# Reading a minibinder interface on a Thermosipho archease

A tyrosine on a loop, accompanied by a phenylalanine and a run of acidic side chains, marked this binding site on an archease domain-containing protein from Thermosipho. Facing it was an 87-residue minibinder.

Target sequence: MYREIDHTADIAFEIVNDTFLGLLEDILKIIHDTYKVENINCNIAKVQEYDIKENEDGVFDIVNDWIAAIELGYFPVKIEKDKKYKTTFCSYSKIEGETFKALTYHNLKIEKKANKLSIKVVFDI

Starting binder: GPAEDVQIAKKLVEALGLSTEEVYRVIDQSGGRQDPRIVRMLAEGRPPEEIFRYAAAHRPDIMNRLIARLSVFANFAGLDVEEVIRQ

Predicted structure:
């Protein structure tokens, strides 16, 4: 006896940037390029602040916050650093196409190469 | 302690009205798949409370992330997080 079972697929990106904030901005751009979001409405002022270290755990925590908030109807439009990291979220009417279930810890490591930072990010889809 | 953490997570899940499937995604987003036993529990469809009890006892790092994320969700939903926990 056999049957087909559900399985997750993965998608991975390699990112290189000068700063930790730059890495987060590029990950946010991946989300923007992947999700087909309609009618973003920024009259909603939802801001999440993060007290994180600039390491793999910080990336994991922030990016999974973005993915989770989208499921609650809020799309991340901007990541910035003041004293703390801050994401601005706006409402949206509809998302079509591919979305991510989570950022995984699989091979999640920040490396320094020639004064640049790199990270590999693996998403469950 | 661990028993308190389980109750906090349960209260937040109930206040948010999360389905079992939604709770599983929150567990995953909190690092649950780093733990092989949590992976097995998810695959077996175990009740979230059993996973919370295990995480609170054996993976407080995952449990802390889980509670923090549920608290953020509650805030976005307009709930008073401290009031939810206190009840």
């Amino acid at each position: 006896m056999y049957r087909e079972i559900d399985h997750t697929a993965d998608i991975a990106f390699e990112i290189v940037n000068d700063t930790f904030l730059g890495l987060l901005e590029d990950i946010l751009k991946i989300i923007h390029d992947t999700y087909k979001v309609e009618n973003i409405n920024c009259n909603i002022a939802k801001v999440q602040e993060y007290d994180i270290k600039e390491n793999e755990d910080g990336v994991f925590d922030i990016v999974n916050d973005w993915i989770a908030a989208i499921e609650l109807g809020y799309f991340p439009v901007k990541i910035e650093k003041d004293k703390k990291y801050k994401t601005t979220f706006c409402s949206y009417s509809k998302i079509e196409g591919e979305t991510f279930k989570a950022l995984t810890y699989h091979n999640l490591k920040i490396e320094k190469k020639a004064n640049k930072l790199s990270i590999k990010v693996v998403f469950d889809i | 302690g661990p028993a308190e953490d389980v109750q906090i997570a349960k209260k937040l899940v109930e206040a948010l009205g999360l389905s079992t499937e939604e709770v599983y995604r929150v567990i995953d987003q909190s690092g649950g798949r780093q733990d092989p036993r949590i992976v097995r529990m998810l695959a077996e469809g175990r009740p979230p409370e059993e996973i919370f009890r295990y995480a609170a006892a054996h993976r407080p790092d995952i449990m802390n992330r889980l509670i923090a994320r549920l608290s953020v969700f509650a805030n976005f939903a307009g709930l008073d997080v401290e009031e939810v926990i206190r009840q």

Every structure and binding effect described here was computed, and none was observed in an experiment.

In the starting model, helix 5 of the binder set Arg65 against that tyrosine, the target's Tyr105, and continued across the site with Arg69, Val72, Phe73 and Phe76. Helix 2 contributed Arg25, Asp28 and Gln29, and a loop added Gln34. Each variant was built on the best design so far, called the reference, and compared with it.

## Position 73 and the target's helix

F73I was predicted to leave binding about unchanged. Isoleucine rested on the target's Ala68 and Leu72, as phenylalanine had, suggesting that this patch did not require an aromatic ring. Nearby, the binder's Arg69 traded its salt bridge to the target's Asp65 for hydrogen bonds to the target backbone. The starting design remained the reference.

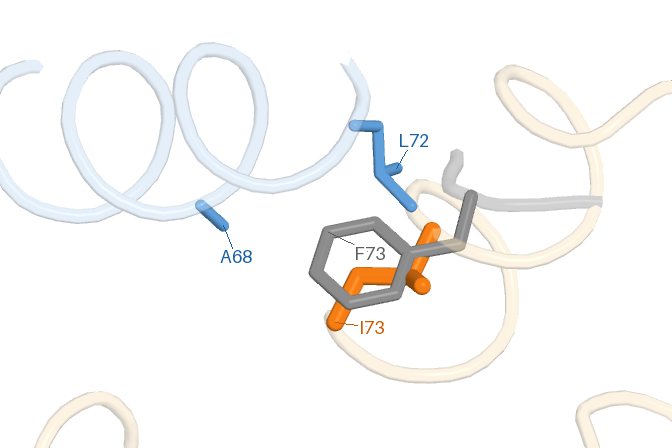
F73I beside target Ala68 and Leu72, with the old side chain in gray, the new one in orange and target residues in blue. Dashes in these pictures mark polar contacts in a single prediction; the description keeps to bonds found in a majority of the models.

Variant F73L came out as affinity-enhancing in the predictions. Leucine also lay against the target's Ala68 and Leu72, while the binder's Arg69 added a hydrogen bond to the backbone of target Asp61 and kept its salt bridge. Leucine branches farther from the backbone than isoleucine and generally suits helices better, which may explain the difference. F73L was carried forward.

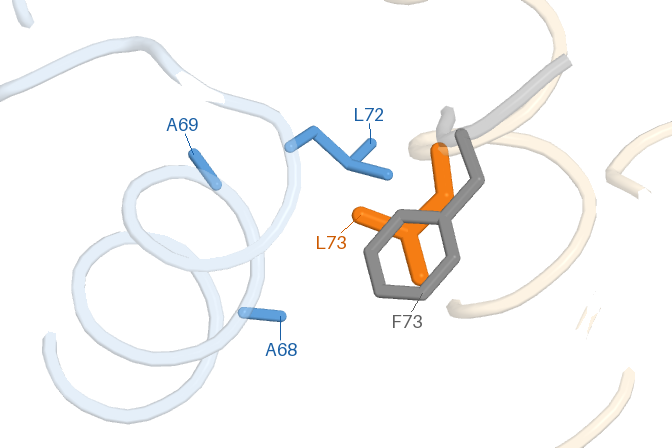
F73L beside target Ala68, Ala69 and Leu72.

## Gln29 on helix 2

Against the new reference, Q29G was expected to lose heavily on binding. The binder's glutamine had packed against the target's Asn64, Ala68 and Ala102 and hydrogen-bonded to the backbone of Lys101. Glycine lost that bond and only grazed the surface. Its flexibility may also have loosened helix 2.

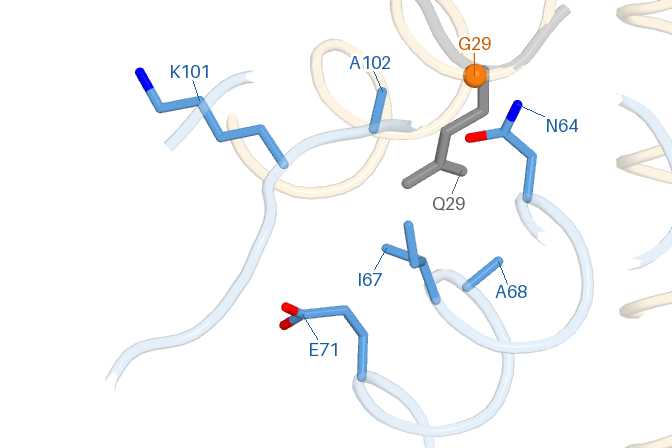
Q29G with target residues including Asn64, Ala68, Lys101 and Ala102.

Together, Q29I and Q34Y greatly weakened predicted binding. Isoleucine kept the packing partners of Gln29 but could not bond to the backbone of target Lys101. Tyrosine at 34 retained the contact with target Tyr105 and added hydrogen bonds to Thr104 and the backbone of Tyr105 and His106. Neither swap was isolated, although the missing Lys101 bond, shared with Q29G, was a plausible cause.

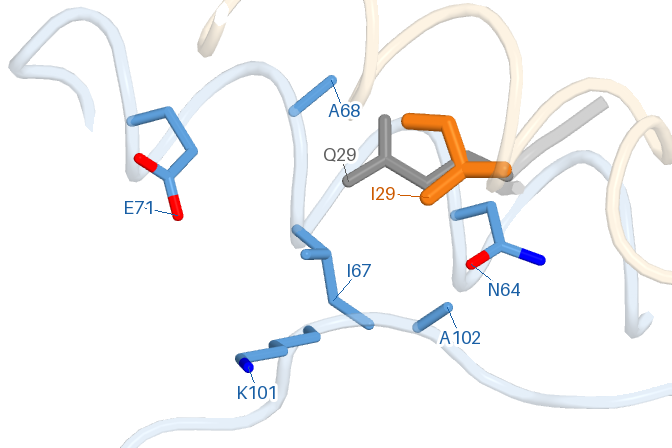
Q29I with target residues including Asn64, Ala68, Lys101 and Ala102.

## Helix 5 and its neighbors

The variant combining R69K and F76E was modelled as strongly affinity-lowering. In the reference, binder Arg69 formed salt bridges with the target's Asp61 and Asp65, and binder Phe76 nestled among Lys46, Ala69, Tyr74 and Phe89. The variant gave no reliable bound structure. Lysine preserved the positive charge, so glutamate in a largely nonpolar pocket seemed the likelier problem, though either swap could have contributed.

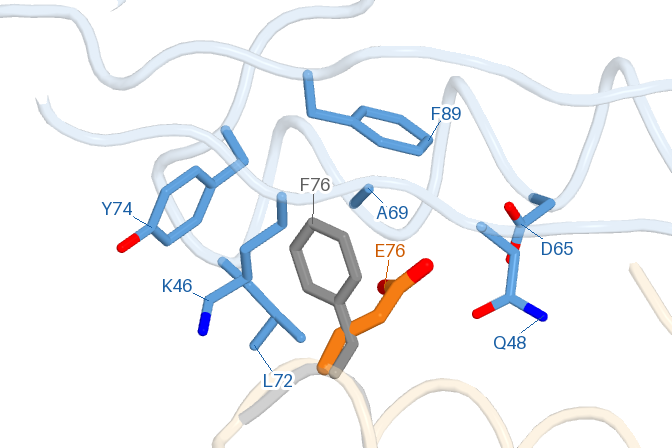
F76E laid onto the reference pose, near target Lys46, Ala69, Tyr74 and Phe89.

Compared with the reference, D28K plus F76D was predicted to lose by a wide margin. The binder's Asp28 had touched target Ala102 and sat near the like-charged Asp124, so lysine might have eased a repulsion. Aspartate at 76, however, again replaced a hydrophobic ring with a charge, which may have outweighed any benefit. The complex was too uncertain for new contacts to be read.

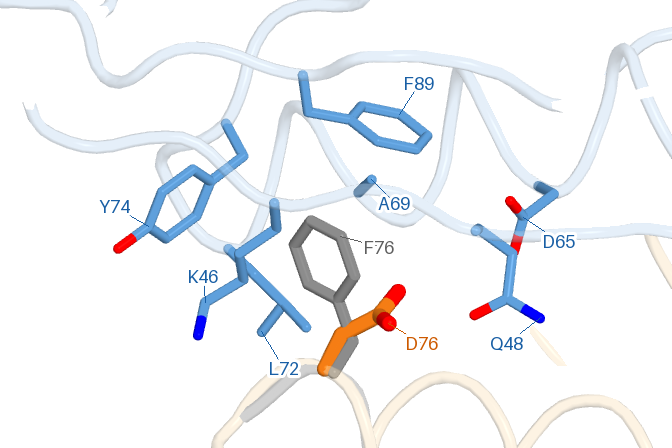
F76D laid onto the reference pose, near target Lys46, Ala69, Tyr74 and Phe89.

S30V with V72H weakened computed binding. Valine at 30 only brushed the target's Phe60, as serine had. Histidine at 72 kept valine's contact with target Gln48 and added hydrogen bonds to Gln48 and Asp65. Meanwhile, the binder's Arg65 lost its packing against Phe60 and its hydrogen bond to Tyr105, so the local gains may have come at a cost farther along the helix.

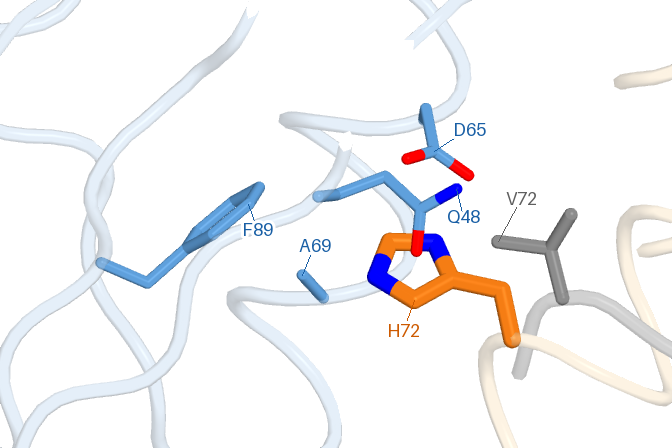
V72H among target Gln48, Asp65, Ala69 and Phe89.

Variant F76Q was predicted to be sharply affinity-lowering. With glutamine replacing the ring that had rested on the target's Tyr74 and Phe89, the binder could no longer be placed with confidence. This swap stood alone and added no charge, suggesting that losing hydrophobic packing at 76 was damaging enough by itself.

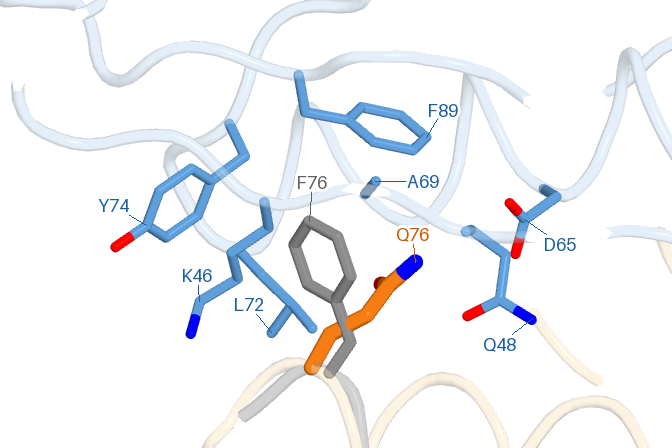
F76Q laid onto the reference pose, near target Lys46, Ala69, Tyr74 and Phe89.

## The loop and the interface arginines

Set against the reference, G31P lost on predicted binding. Proline pressed against the target's Phe60 and Tyr105, which glycine had scarcely reached. Elsewhere, binder Arg25 lost its salt bridge to target Glu71, and binder Gln29 and Arg65 came away from Ala102 and Phe60, respectively. Proline restricts the backbone, so a stiffer loop may have shifted these side chains.

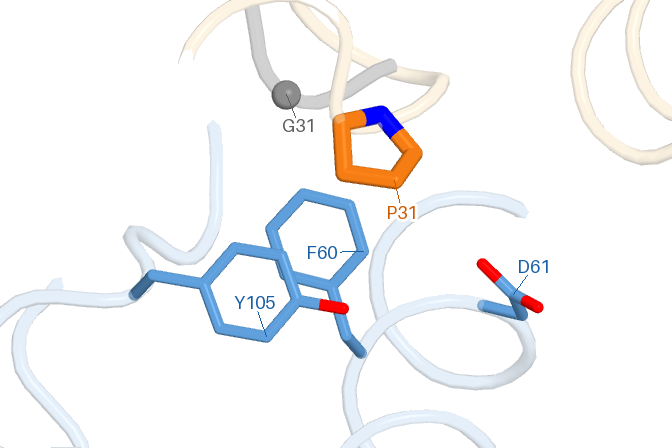
G31P beside target Phe60, Asp61 and Tyr105.

R25W severely weakened modelled binding. The binder's arginine had both lain against the target's Glu71 and formed a salt bridge with it, whereas the tryptophan variant yielded no trustworthy binding mode. The lost charge pairing, the bulky ring or both could have been responsible.

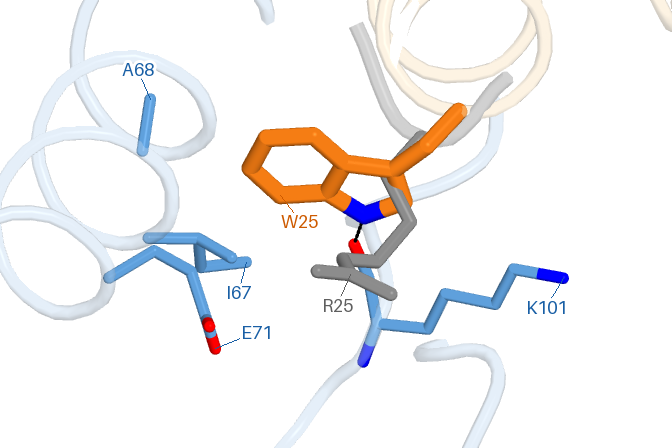
R25W with target Ile67, Ala68, Glu71 and Lys101.

The variant carrying D28E and R69S was computed to be strongly affinity-lowering. Glutamate kept the negative charge that had sat near target Asp124, while serine lacked the reach and charge with which Arg69 had engaged the target's Asp61, Asn64 and Asp65. No dependable complex emerged, and the effects of the two swaps could not be separated.

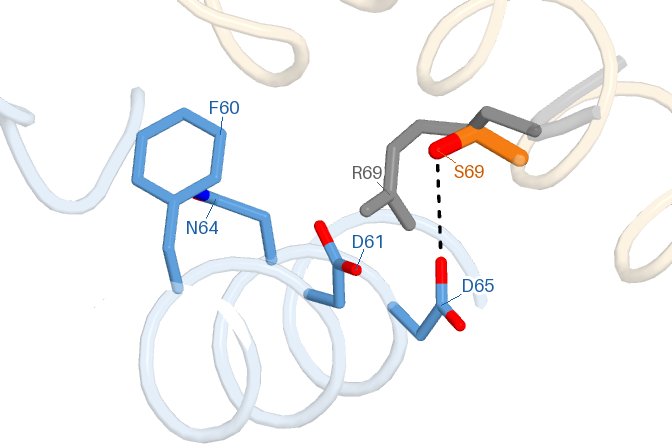
R69S with target Phe60, Asp61, Asn64 and Asp65.

Against the reference, R25Y with Q29V was expected to fall far behind on binding. Tyrosine could not reproduce the salt bridge to target Glu71, and valine had no side-chain group to bond to the backbone of target Lys101. The binder's placement was unresolved, but the result agreed with the earlier losses at both positions.

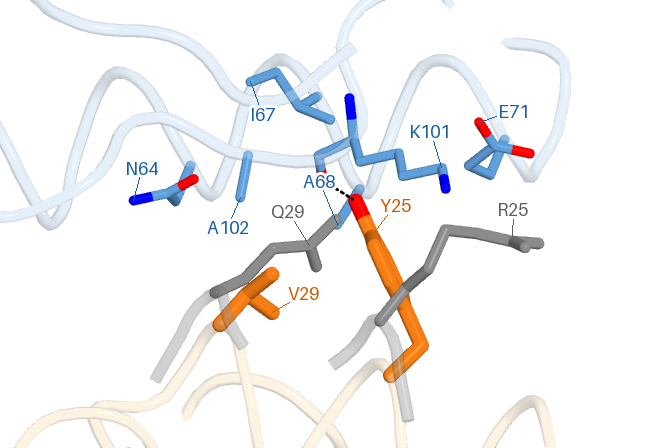
R25Y and Q29V with target residues including Asn64, Ala68, Glu71 and Lys101.

Q34K weakened predicted binding. Lysine leaned on the target's Tyr105 just as glutamine had, and binder Arg69 even gained a hydrogen bond to the backbone of target Asn64. The contacts did not explain this loss.

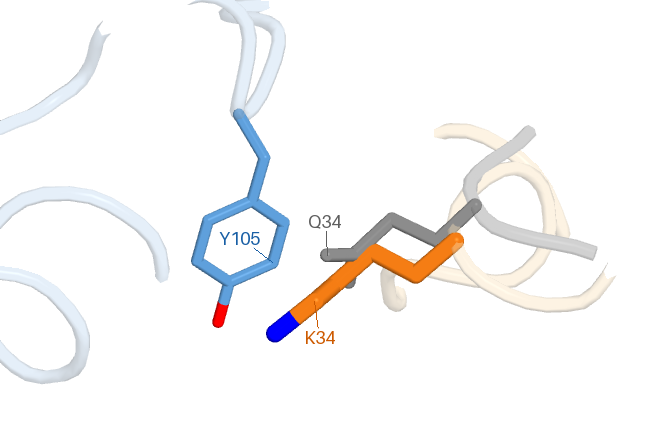
Q34K beside target Tyr105.

Variant R69H was modelled as roughly affinity-preserving. Histidine gave up arginine's salt bridges to the target's Asp61 and Asp65, instead packing against Asp65 and hydrogen-bonding to it. Those bridges therefore appeared replaceable, at least by a side chain that still reached the acidic patch. The swap was not carried forward.

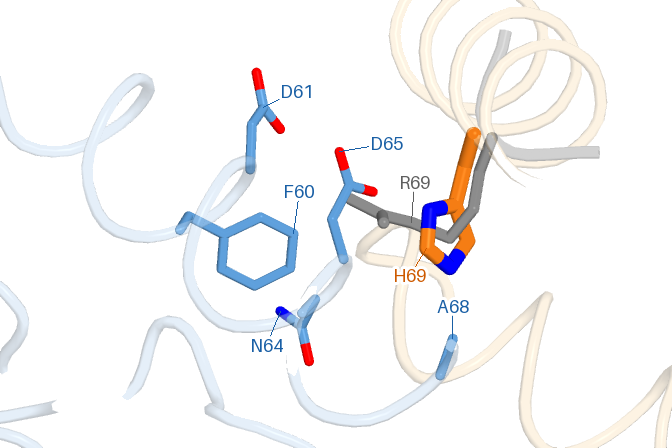
R69H with target Phe60, Asp61, Asn64, Asp65 and Ala68.

Next to the reference, R25W plus R65M was predicted to lose badly. Binder Arg65 had paired with the target's Asp57 and Asp61, rested on Phe60 and hydrogen-bonded to Tyr105. Methionine could offer little beyond packing, and the variant had no convincing bound arrangement. Because R25W alone had already caused a large drop, the cost of R65M remained unknown.

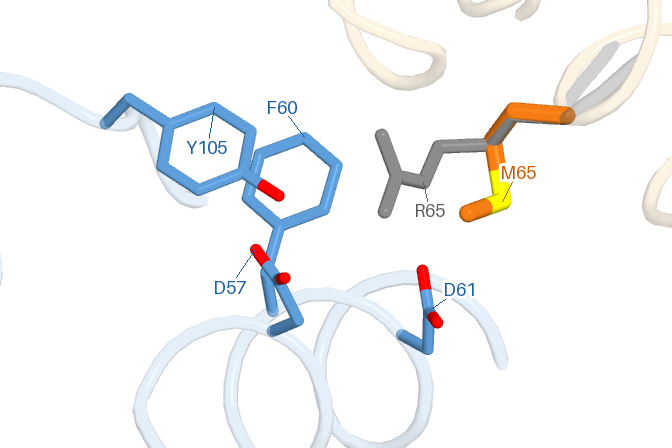
R65M laid onto the reference pose, near target Asp57, Phe60, Asp61 and Tyr105.

## The rim and the pocket around position 76

E22Q together with N75R strengthened predicted binding. Neither original residue had made steady contact with the target. Afterward, Gln22 just skimmed the target's Glu71, and Arg75 still had no lasting partner. The pair made the binder more positive, which may have suited this acidic site, but direct contacts did not account for the gain and neither swap could be credited alone. Both joined the reference.

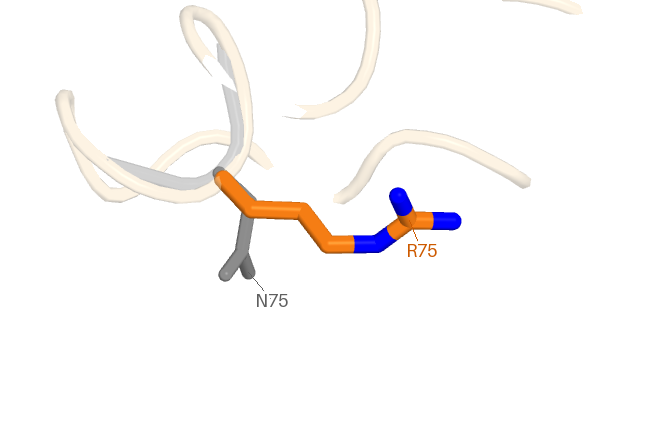
N75R on the binder, with no target residue close enough to be drawn.

Variant F76L was computed to be strongly affinity-enhancing. Leucine kept the packing against the target's Lys46, Tyr74 and Phe89 but not Gln48 or Ala69, and its backbone now hydrogen-bonded to Tyr74 as well as Lys46. The binder's Val72 and Leu73 gained contacts with target Asp65 and Ala69, respectively, while its Asp28 left Ala102 and its Arg33 lost a salt bridge to Asp124. Unlike the polar replacements, leucine kept this position hydrophobic, and its smaller size may have let helix 5 settle closer. F76L was carried forward.

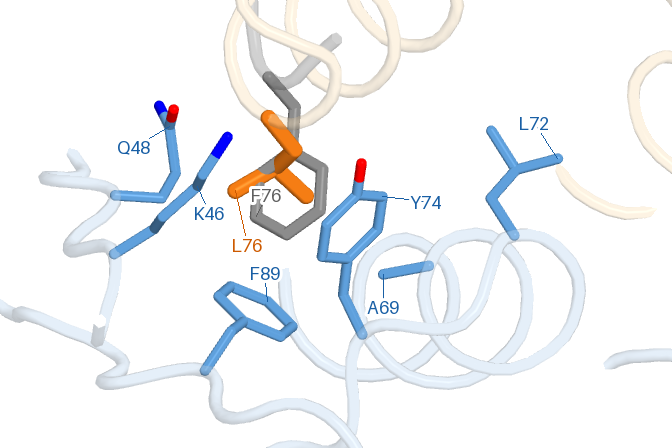
F76L among target Lys46, Gln48, Ala69, Leu72, Tyr74 and Phe89.

Against this reference, D28V was expected to roughly tie on binding. Valine removed the negative charge near target Asp124 and made only glancing contact with it, Phe60 and Ala102. The binder's Arg33 regained its salt bridge to Asp124. The apparent repulsion may have cost little in the first place, and the swap was not kept.

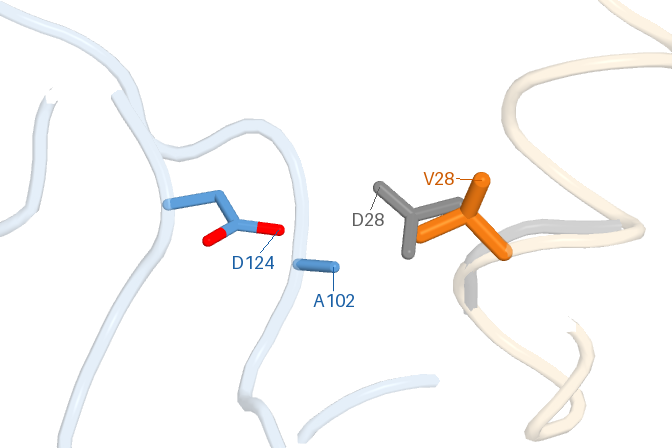
D28V beside target Ala102 and Asp124.

## The interface as a whole

The best design of the series carried E22Q, F73L, N75R and F76L. Its predicted binding ranked far above that of the start, and its interface was modelled with confidence.

Final binder: GPAEDVQIAKKLVEALGLSTEQVYRVIDQSGGRQDPRIVRMLAEGRPPEEIFRYAAAHRPDIMNRLIARLSVLARLAGLDVEEVIRQ

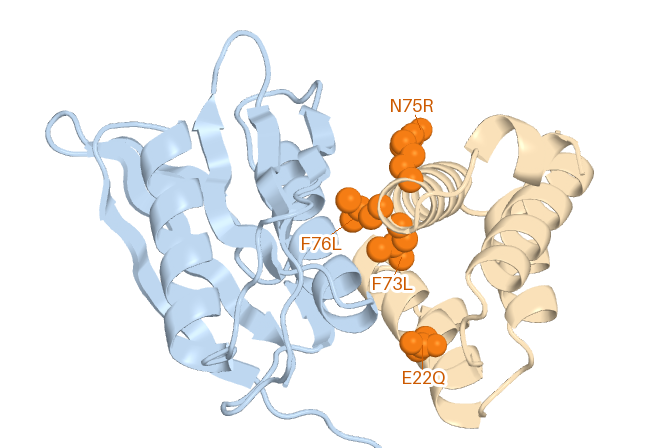
The whole final complex, with the target in pale blue, the binder in pale orange and the side chains that differ from the start as orange spheres.

The predictions favored hydrophobic side chains on helix 5: leucine at binder position 73 against the target's Ala68, Ala69 and Leu72, and leucine at 76 against Lys46, Tyr74 and Phe89. On helix 2, they favored Arg25 paired with target Glu71, and Gln29 bonded to the backbone of target Lys101.

Across the target's acidic stretch, binder Arg65 engaged Asp57 and Asp61 along with Phe60 and Tyr105, although it was never swapped alone. Position 69 accepted arginine or histidine opposite target Asp65, and position 28 accepted aspartate or valine. Gln22 and Arg75 helped as a pair at the rim.

The predictions argued most strongly against polar or acidic residues at 76, tryptophan at 25, and side chains at 29 unable to make glutamine's hydrogen bond. They also disfavored proline at 31, lysine at 34, and the pairs D28E with R69S and S30V with V72H. Extra contacts alone were a poor guide: the favored designs kept their polar anchors while refining the hydrophobic fit.